# Fitting a helical minibinder to a DUF177 protein

How does a small protein grip a surface that mixes acidic loops with greasy patches? Opposite charges attract, but charged groups are costly to pull out of water, while nonpolar side chains help only where their shapes fit. This is the problem posed by our target, a DUF177 domain-containing protein from Salibacter.

Target sequence: MEKRQMLKEFEIQFAGLKVGEHNFDFQIDRLFFDCIEYSDIDDGEFTVSLKMQKEANMLLLDFEINGDLISTCDRCLDPVRYPVELEEQLIVKFSDEEEQPDDEHLYLIPTDEHTLNVSQMIYELIRVHVPLTVTHEEGECNQKMIEQLERAKPQKEDDVDPRWNKLKELINKENK

Starting binder, with two helices and a tail: QFPELRKIMRLFKRMMKDYKKNGGEFSAKDLYELIYYYREFKILYLKARKEYFRKRRKKRRKQ

A model of the two together, with the target as the first chain:
């Protein structure tokens, strides 16, 4: 029963709230990322402040997220903390239209909906503000590991292990 | 297709954890290739994840 039920703490029951400003605070830790479906982030410690402006036909969501991503350095494999500080606005409109817009800052929810779960929004905001490769600052990596990897770098023609061939084909096909 | 990519991602993370647990006693060539292809695969994975949830978002508004 660990599916999406663990994220109920991020559900906002907006239908019972008055028009106007409402504030919510969330704490993000390893458990949050464990519950996010298909997350590539394993750990982090963040504070989320959400200012929600409720209007008759929409919700304006002003997120402020501050904390650290806790990850493995993509260069030396030792642990690394990467600071994240972001402010973003998302707009949720009440609409019974079936087509979701392509604008990533705009969400449509049915007019008879009473709740909004912000967990996926929070994850996506964090994800976008983290670089694809996360590494230590220059000179802070495990130097022994860096030297080991430099000596292992292919220096001749294609002597890469052929067991990677299927993965190489998949990657090249998608990244062309 | 995306669920298969998740299996590959979990395999990469398991292999890197096993290397750290064993104190780096694997071939340096194997480690270099693992890190290199993990970085390349991560690009593919993140694009696929984004597309997967984009399609799911549109699907939830239809019956």
């Amino acid at each position: 029963m660990e599916k999406r039920q663990m994220l109920k703490e991020f559900e906002i029951q907006f239908a019972g709230l008055k028009v106007g400003e409402h504030n919510f605070d969330f704490q993000i830790d390893r458990l949050f990322f464990d519950c996010i479906e298909y997350s590539d982030i394993d750990d982090g410690e963040f504070t989320v402040s959400l200012k929600m402006q409720k209007e008759a036909n929409m919700l304006l969501l002003d997120f402020e997220i501050n904390g650290d991503l806790i990850s493995t350095c993509d260069r030396c494999l030792d642990p690394v903390r990467y600071p994240v500080e972001l402010e973003e606005q998302l707009i949720v409109k009440f609409s019974d239209e079936e087509e979701q817009p392509d604008d990533e800052h705009l969400y449509l929810i049915p007019t008879d909906e009473h709740t909004l779960n912000v967990s996926q929004m929070i994850y996506e905001l964090i994800r976008v503000h983290v670089p694809l490769t996360v590494t230590h600052e220059e000179g802070e990596c495990n130097q022994k590991m860096i030297e080991q990897l430099e000596r292992a770098k292919p220096q001749k023609e294609d002597d890469v292990d052929p067991r990677w061939n299927k993965l190489k084909e998949l990657i090249n096909k998608e990244n062309k | 297709q995306f669920p298969e990519l998740r299996k590959i991602m979990r395999l990469f993370k398991r292999m890197m954890k096993d290397y750290k647990k064993n104190g780096g006693e694997f071939s340096a060539k194997d480690l270099y290739e693992l890190i290199y292809y993990y970085r390349e695969f991560k690009i593919l994975y993140l694009k696929a994840r984004k597309e997967y949830f984009r399609k799911r978002r549109k699907k939830r508004r239809k019956q």

All structures and binding effects here are computed rather than measured, and could be mistaken. Each mutant is made from and compared with the reference, the best design so far, which stays in place unless a replacement is named.

## The middle of helix 2

Binder Leu44 rests against the target's Leu170, Ile171 and Glu174. How does predicted affinity respond to the swap of leucine 44 to valine?

Result: It holds steady. Valine keeps Ile171 and Glu174, while binder Leu5 picks up Leu170, perhaps compensating.

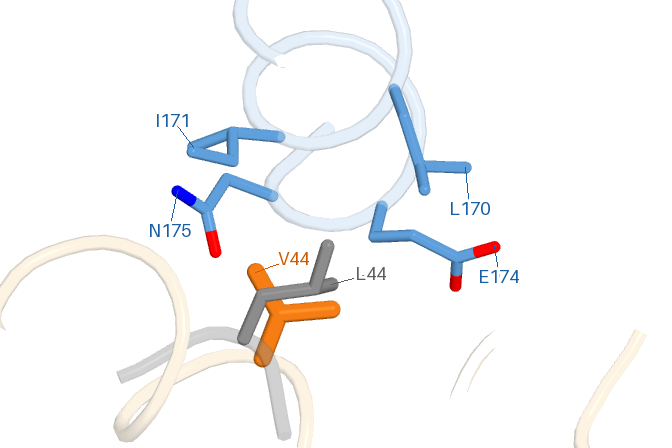
Leucine 44 to valine near Leu170, Ile171 and Glu174, with the old side chain gray, the new one orange and target residues blue. Here and below, any dashes link polar atoms that lie close in one sampled model; the discussion ignores those that don't recur across predictions.

Binder Ile43 touches Leu132 in a target loop. Is isoleucine 43 to valine good or bad for binding?

Result: Neither, by prediction. Valine still reaches Leu132, so the extra carbon seems dispensable.

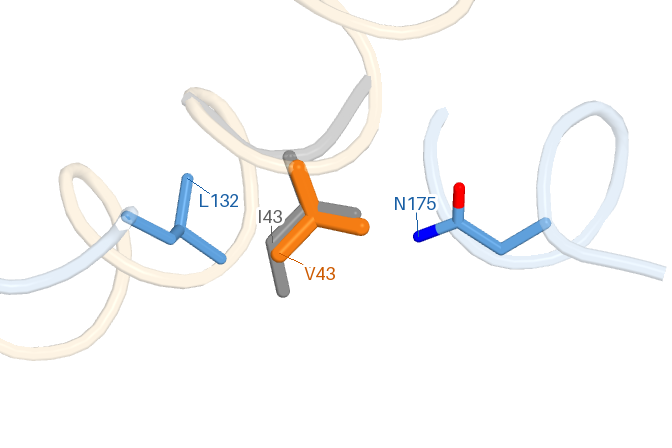
Isoleucine 43 to valine beside the target's Leu132.

Binder Glu40 lies against the target's nonpolar Ile171. Would you call glutamate 40 to methionine a gain or a loss?

Result: Seemingly a wash for predicted binding. Methionine only grazes Ile171, so its greasier side chain probably buries little.

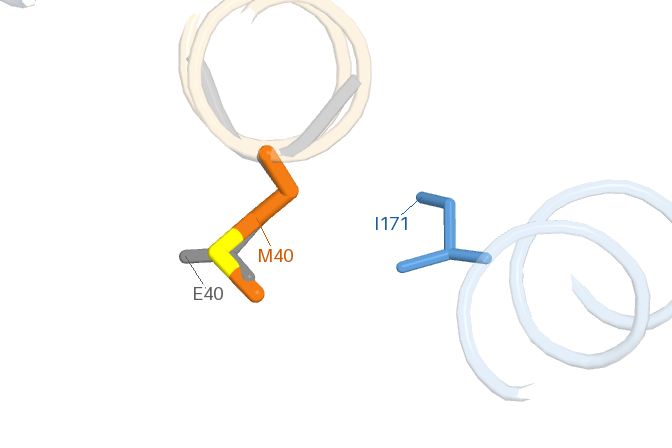
Glutamate 40 to methionine beside the target's Ile171.

## Helix 1

Binder Tyr19 leans on the target's Leu77 and Met145. If built, would the tyrosine 19 to alanine mutant beat the reference?

Result: Probably not; they are predicted to be even. Alanine loses Met145 and hardly reaches Leu77, suggesting that the ring contributes little.

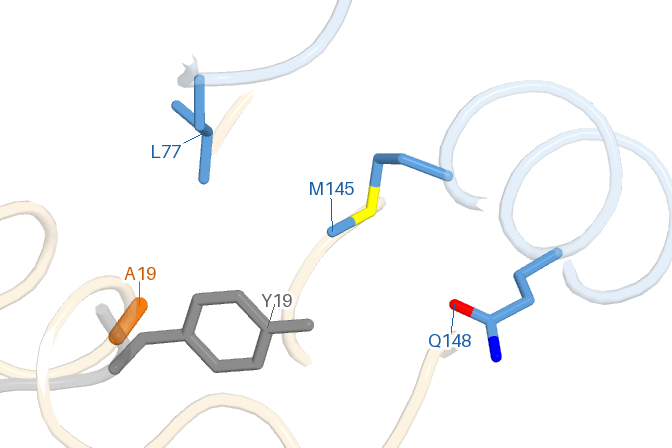
Tyrosine 19 to alanine near the target's Leu77 and Met145.

Binder Phe2 meets Tyr38 in an acidic target loop. What does phenylalanine 2 to leucine do to predicted affinity?

Result: It rises, and this mutant becomes the reference. Leucine keeps the Tyr38 contact, and binder Lys13 settles against the target's Asp42. Leucine may fit the ring better, though the contacts leave the cause unclear.

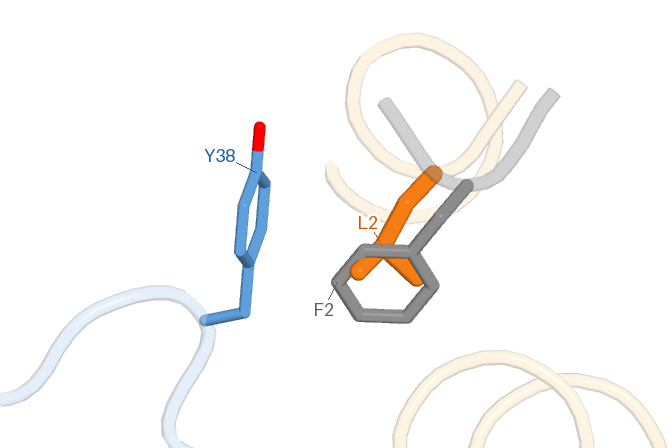
Phenylalanine 2 to leucine beside the target's Tyr38.

Binder Arg6 also touches the target's Tyr38, and sits near its positively charged Lys3. Good or bad for binding: arginine 6 to tyrosine?

Result: Good, the prediction says, so the swap is carried forward. Tyrosine keeps Tyr38 without the like-charge pairing, and binder Arg10 gains a salt bridge to the target's Asp42. Relief of repulsion is a plausible reason.

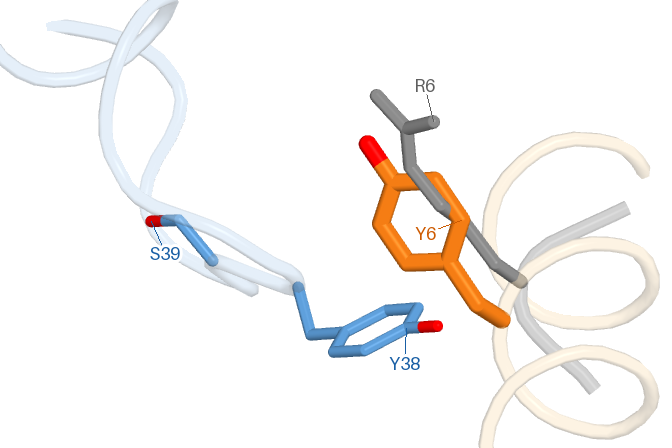
Arginine 6 to tyrosine near the target's Tyr38 and Ser39.

## Helix 2 and its neighbors

In this reference, binder Leu44 still touches the target's Leu170, Ile171 and Glu174. Is leucine 44 to valine now a gain or a loss?

Result: Apparently neither, with predicted binding level. Again valine gives up Leu170 and binder Leu5 takes it over.

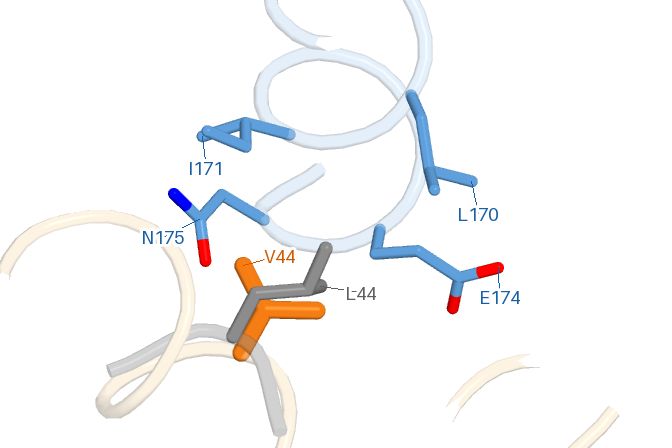
Leucine 44 to valine near the target's Leu170, Ile171 and Glu174.

Binder Leu46 sits against the target's Asp40 and Arg127. Would a leucine 46 to phenylalanine mutant outdo the reference?

Result: Probably not; a tie is predicted. The ring keeps Arg127 and trades Asp40 for the target's Leu132, apparently an even exchange.

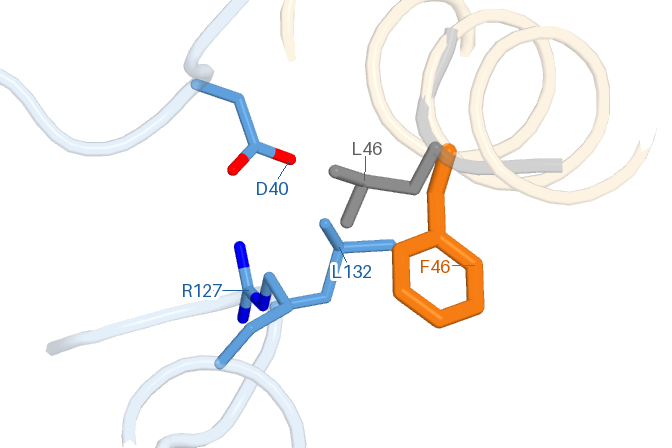
Leucine 46 to phenylalanine among the target's Asp40, Arg127 and Leu132.

Return to binder Ile43, against the target's Leu132. How does predicted affinity change with isoleucine 43 to threonine?

Result: It stays level. The more polar threonine scarcely touches Leu132, which suggests this contact carries little weight.

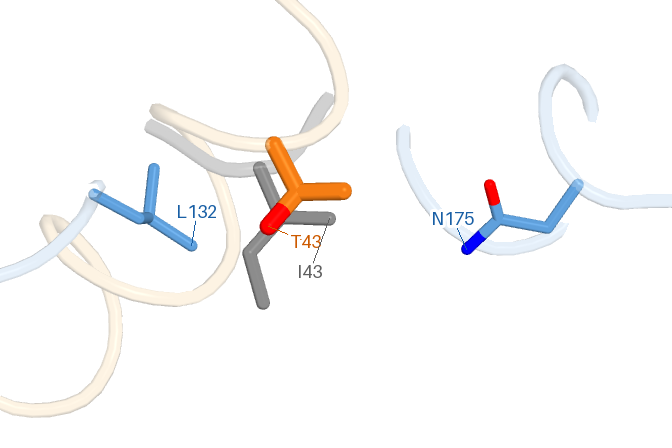
Isoleucine 43 to threonine beside the target's Leu132.

Binder Lys20, in helix 1, touches the target's Leu77 and hydrogen-bonds to its backbone. Binder Tyr32 lies along the target's Leu149, Lys153 and Pro154. Are lysine 20 to isoleucine and tyrosine 32 to glutamine, together, good or bad?

Result: Bad for predicted binding, so both are dropped. Isoleucine touches Leu77 but cannot make the side-chain hydrogen bond, and glutamine replaces the ring's packing with a hydrogen bond to the Leu149 backbone. The binder shifts, losing contacts from its Leu31 and Tyr37 while gaining others along helix 1. Either swap could be responsible.

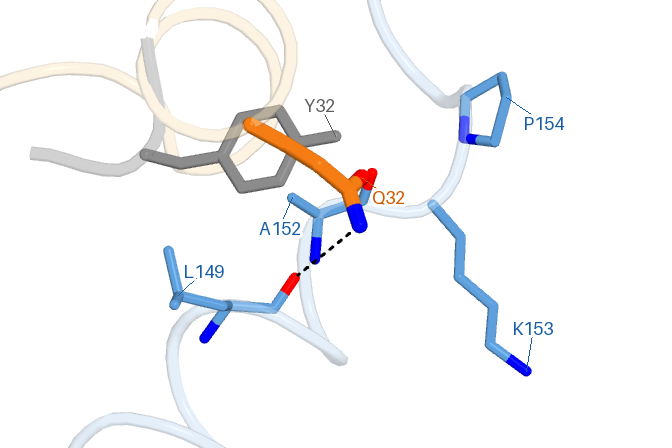
Tyrosine 32 to glutamine near the target's Leu149, Lys153 and Pro154.

Binder Leu34 meets the target's Trp164. Gain or loss: leucine 34 to isoleucine?

Result: The prediction is a wash. Isoleucine keeps the contact, so the broad tryptophan ring seems to accept either shape.

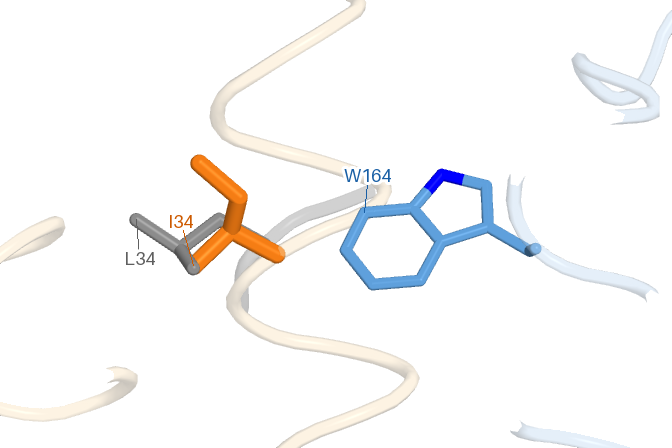
Leucine 34 to isoleucine beside the target's Trp164.

## The tail and the length of helix 2

Binder Tyr45 touches the target's Asp40 and hydrogen-bonds to its Tyr38 backbone. In the tail, binder Arg60 hydrogen-bonds to the target backbone from Ser95 to Glu97 and touches nearby side chains, including Leu108. Would tyrosine 45 to tryptophan plus arginine 60 to isoleucine beat the reference?

Result: Likely not; they come out even in the prediction. Tryptophan touches Tyr38 and hydrogen-bonds to Asp40, while isoleucine finds no lasting partner. The effects may cancel, or both may be small.

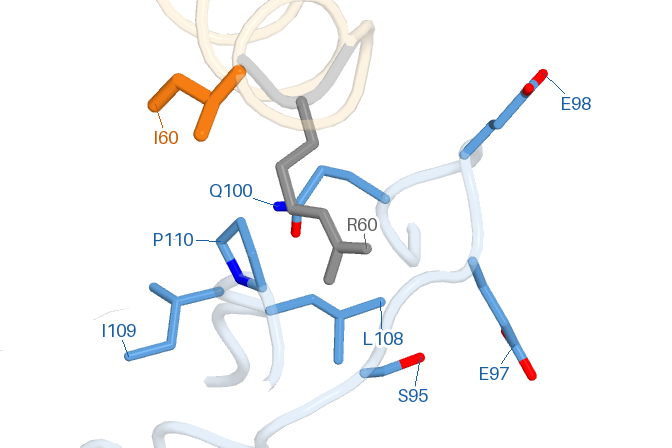
Arginine 60 to isoleucine near the target's Ser95, Glu97, Glu98 and Leu108.

Binder Tyr37 spans the target's Val160, Trp164, Leu167 and Lys168. What happens to predicted affinity with tyrosine 37 to methionine?

Result: It holds. Methionine keeps all but Val160, so a flexible nonpolar chain can apparently stand in for the ring.

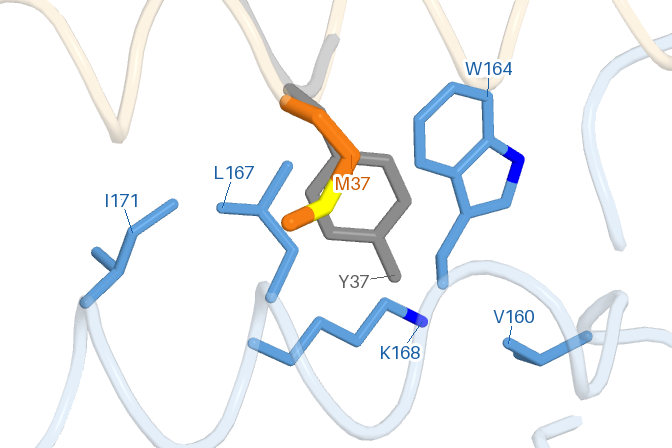
Tyrosine 37 to methionine among the target's Val160, Trp164, Leu167 and Lys168.

Binder Lys58, in the tail, forms a salt bridge with the target's Asp102. Is lysine 58 to asparagine good or bad?

Result: Neither, as modelled. Asparagine loses the bridge and merely brushes the target's Glu99, Gln100 and Leu108. Water probably weakens such a charge pair anyway.

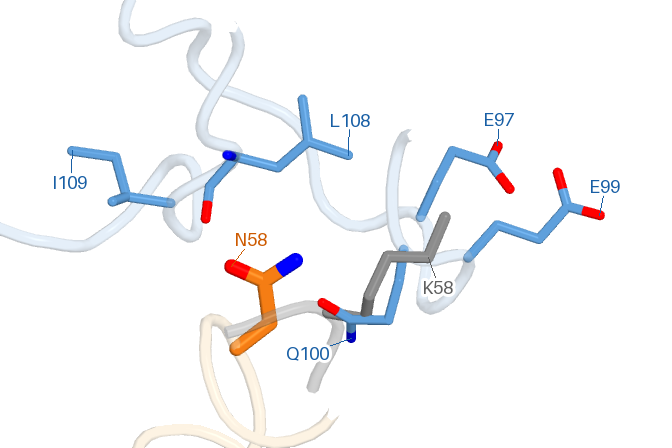
Lysine 58 to asparagine near the target's Glu99, Gln100 and Leu108, with the old binder overlaid on the new pose.

Binder Leu46 touches the target's Asp40 and Arg127. Binder Arg49 hydrogen-bonds to the target backbone at Glu37 and Tyr38, touches Tyr38 and Tyr123, and pairs with Glu124. Would you judge leucine 46 to phenylalanine with arginine 49 to leucine a gain or a loss?

Result: A predicted gain, and both swaps enter the reference. Phenylalanine contacts the target's Arg127, Val128 and Leu132, leucine rests on Arg127, and binder Phe53 moves onto the target's Tyr123 and Glu124. Nonpolar packing along this target helix may outweigh the lost polar bonds. Since Phe46 alone made no clear difference, the gain probably needs Leu49, by itself or in partnership.

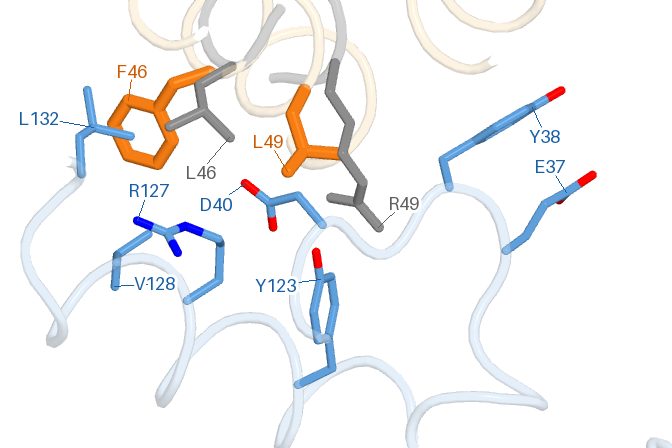
Arginine 49 to leucine and leucine 46 to phenylalanine near the target's Tyr123, Arg127, Val128 and Leu132.

## The far end of helix 1

Binder Tyr19 now touches the target's Met145. Would tyrosine 19 to glutamine bind better than the reference?

Result: Probably not; predicted binding is about equal. Glutamine makes no stable contact, so, as with alanine, the ring appears optional.

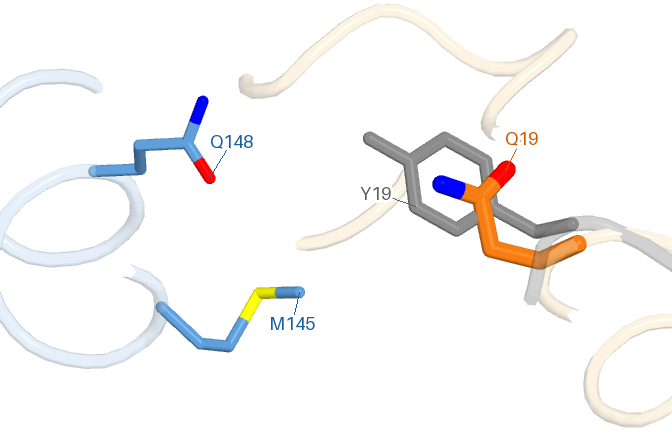
Tyrosine 19 to glutamine near the target's Met145 and Gln148.

Binder Met16 rests on the target's Leu77. How does methionine 16 to glutamine affect predicted affinity?

Result: It is essentially unchanged. Glutamine, similar in length, still meets Leu77, so reach may matter more than polarity here.

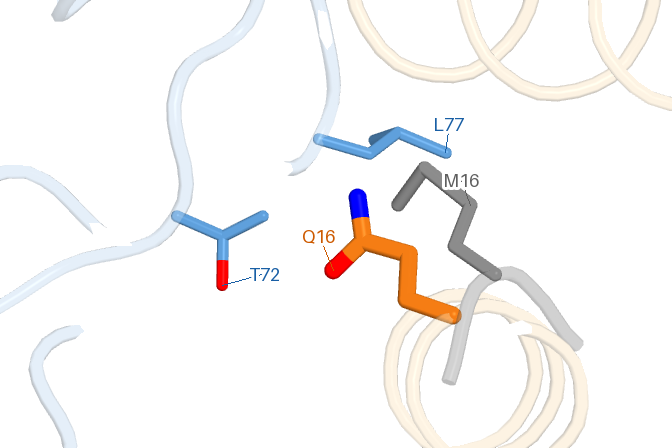
Methionine 16 to glutamine near the target's Thr72 and Leu77.

## What this target wants

The best design carries Leu2, Tyr6, Phe46 and Leu49. It is predicted to bind far better than the start, and its interface is modelled with confidence.

Final binder: QLPELYKIMRLFKRMMKDYKKNGGEFSAKDLYELIYYYREFKILYFKALKEYFRKRRKKRRKQ

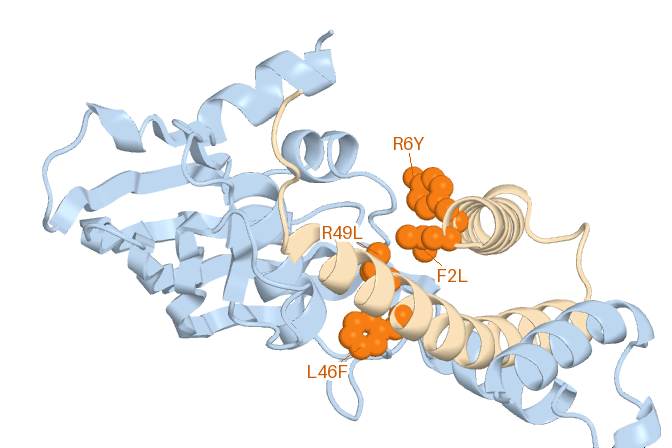
The final complex, with the target pale blue, the binder pale orange and the changed side chains as orange spheres.

The predictions favor uncharged side chains around the target's Tyr38: leucine at binder position 2 and tyrosine at 6. They also favor the nonpolar pair Phe46 and Leu49 against the target's Arg127, with Phe46 extending to Val128 and Leu132.

The modelled interface also rests on nonpolar binder residues: Phe12, Leu34 and Tyr37 at the target's Trp164, and Leu31 and Ile35 at its Leu77 and Leu149. Binder Arg10, Lys13 and Lys42 supply positive charge for the target's Asp42 and Asp74. Of these, only positions 34 and 37 were varied, and both accept another nonpolar side chain. Binder positions 16, 19, 40, 43, 44 and 58 tolerate the swaps tried, without predicted benefit.

The predictions argue against positive charge at binder position 6, near the target's Lys3, and against giving up binder Lys20 and Tyr32 together.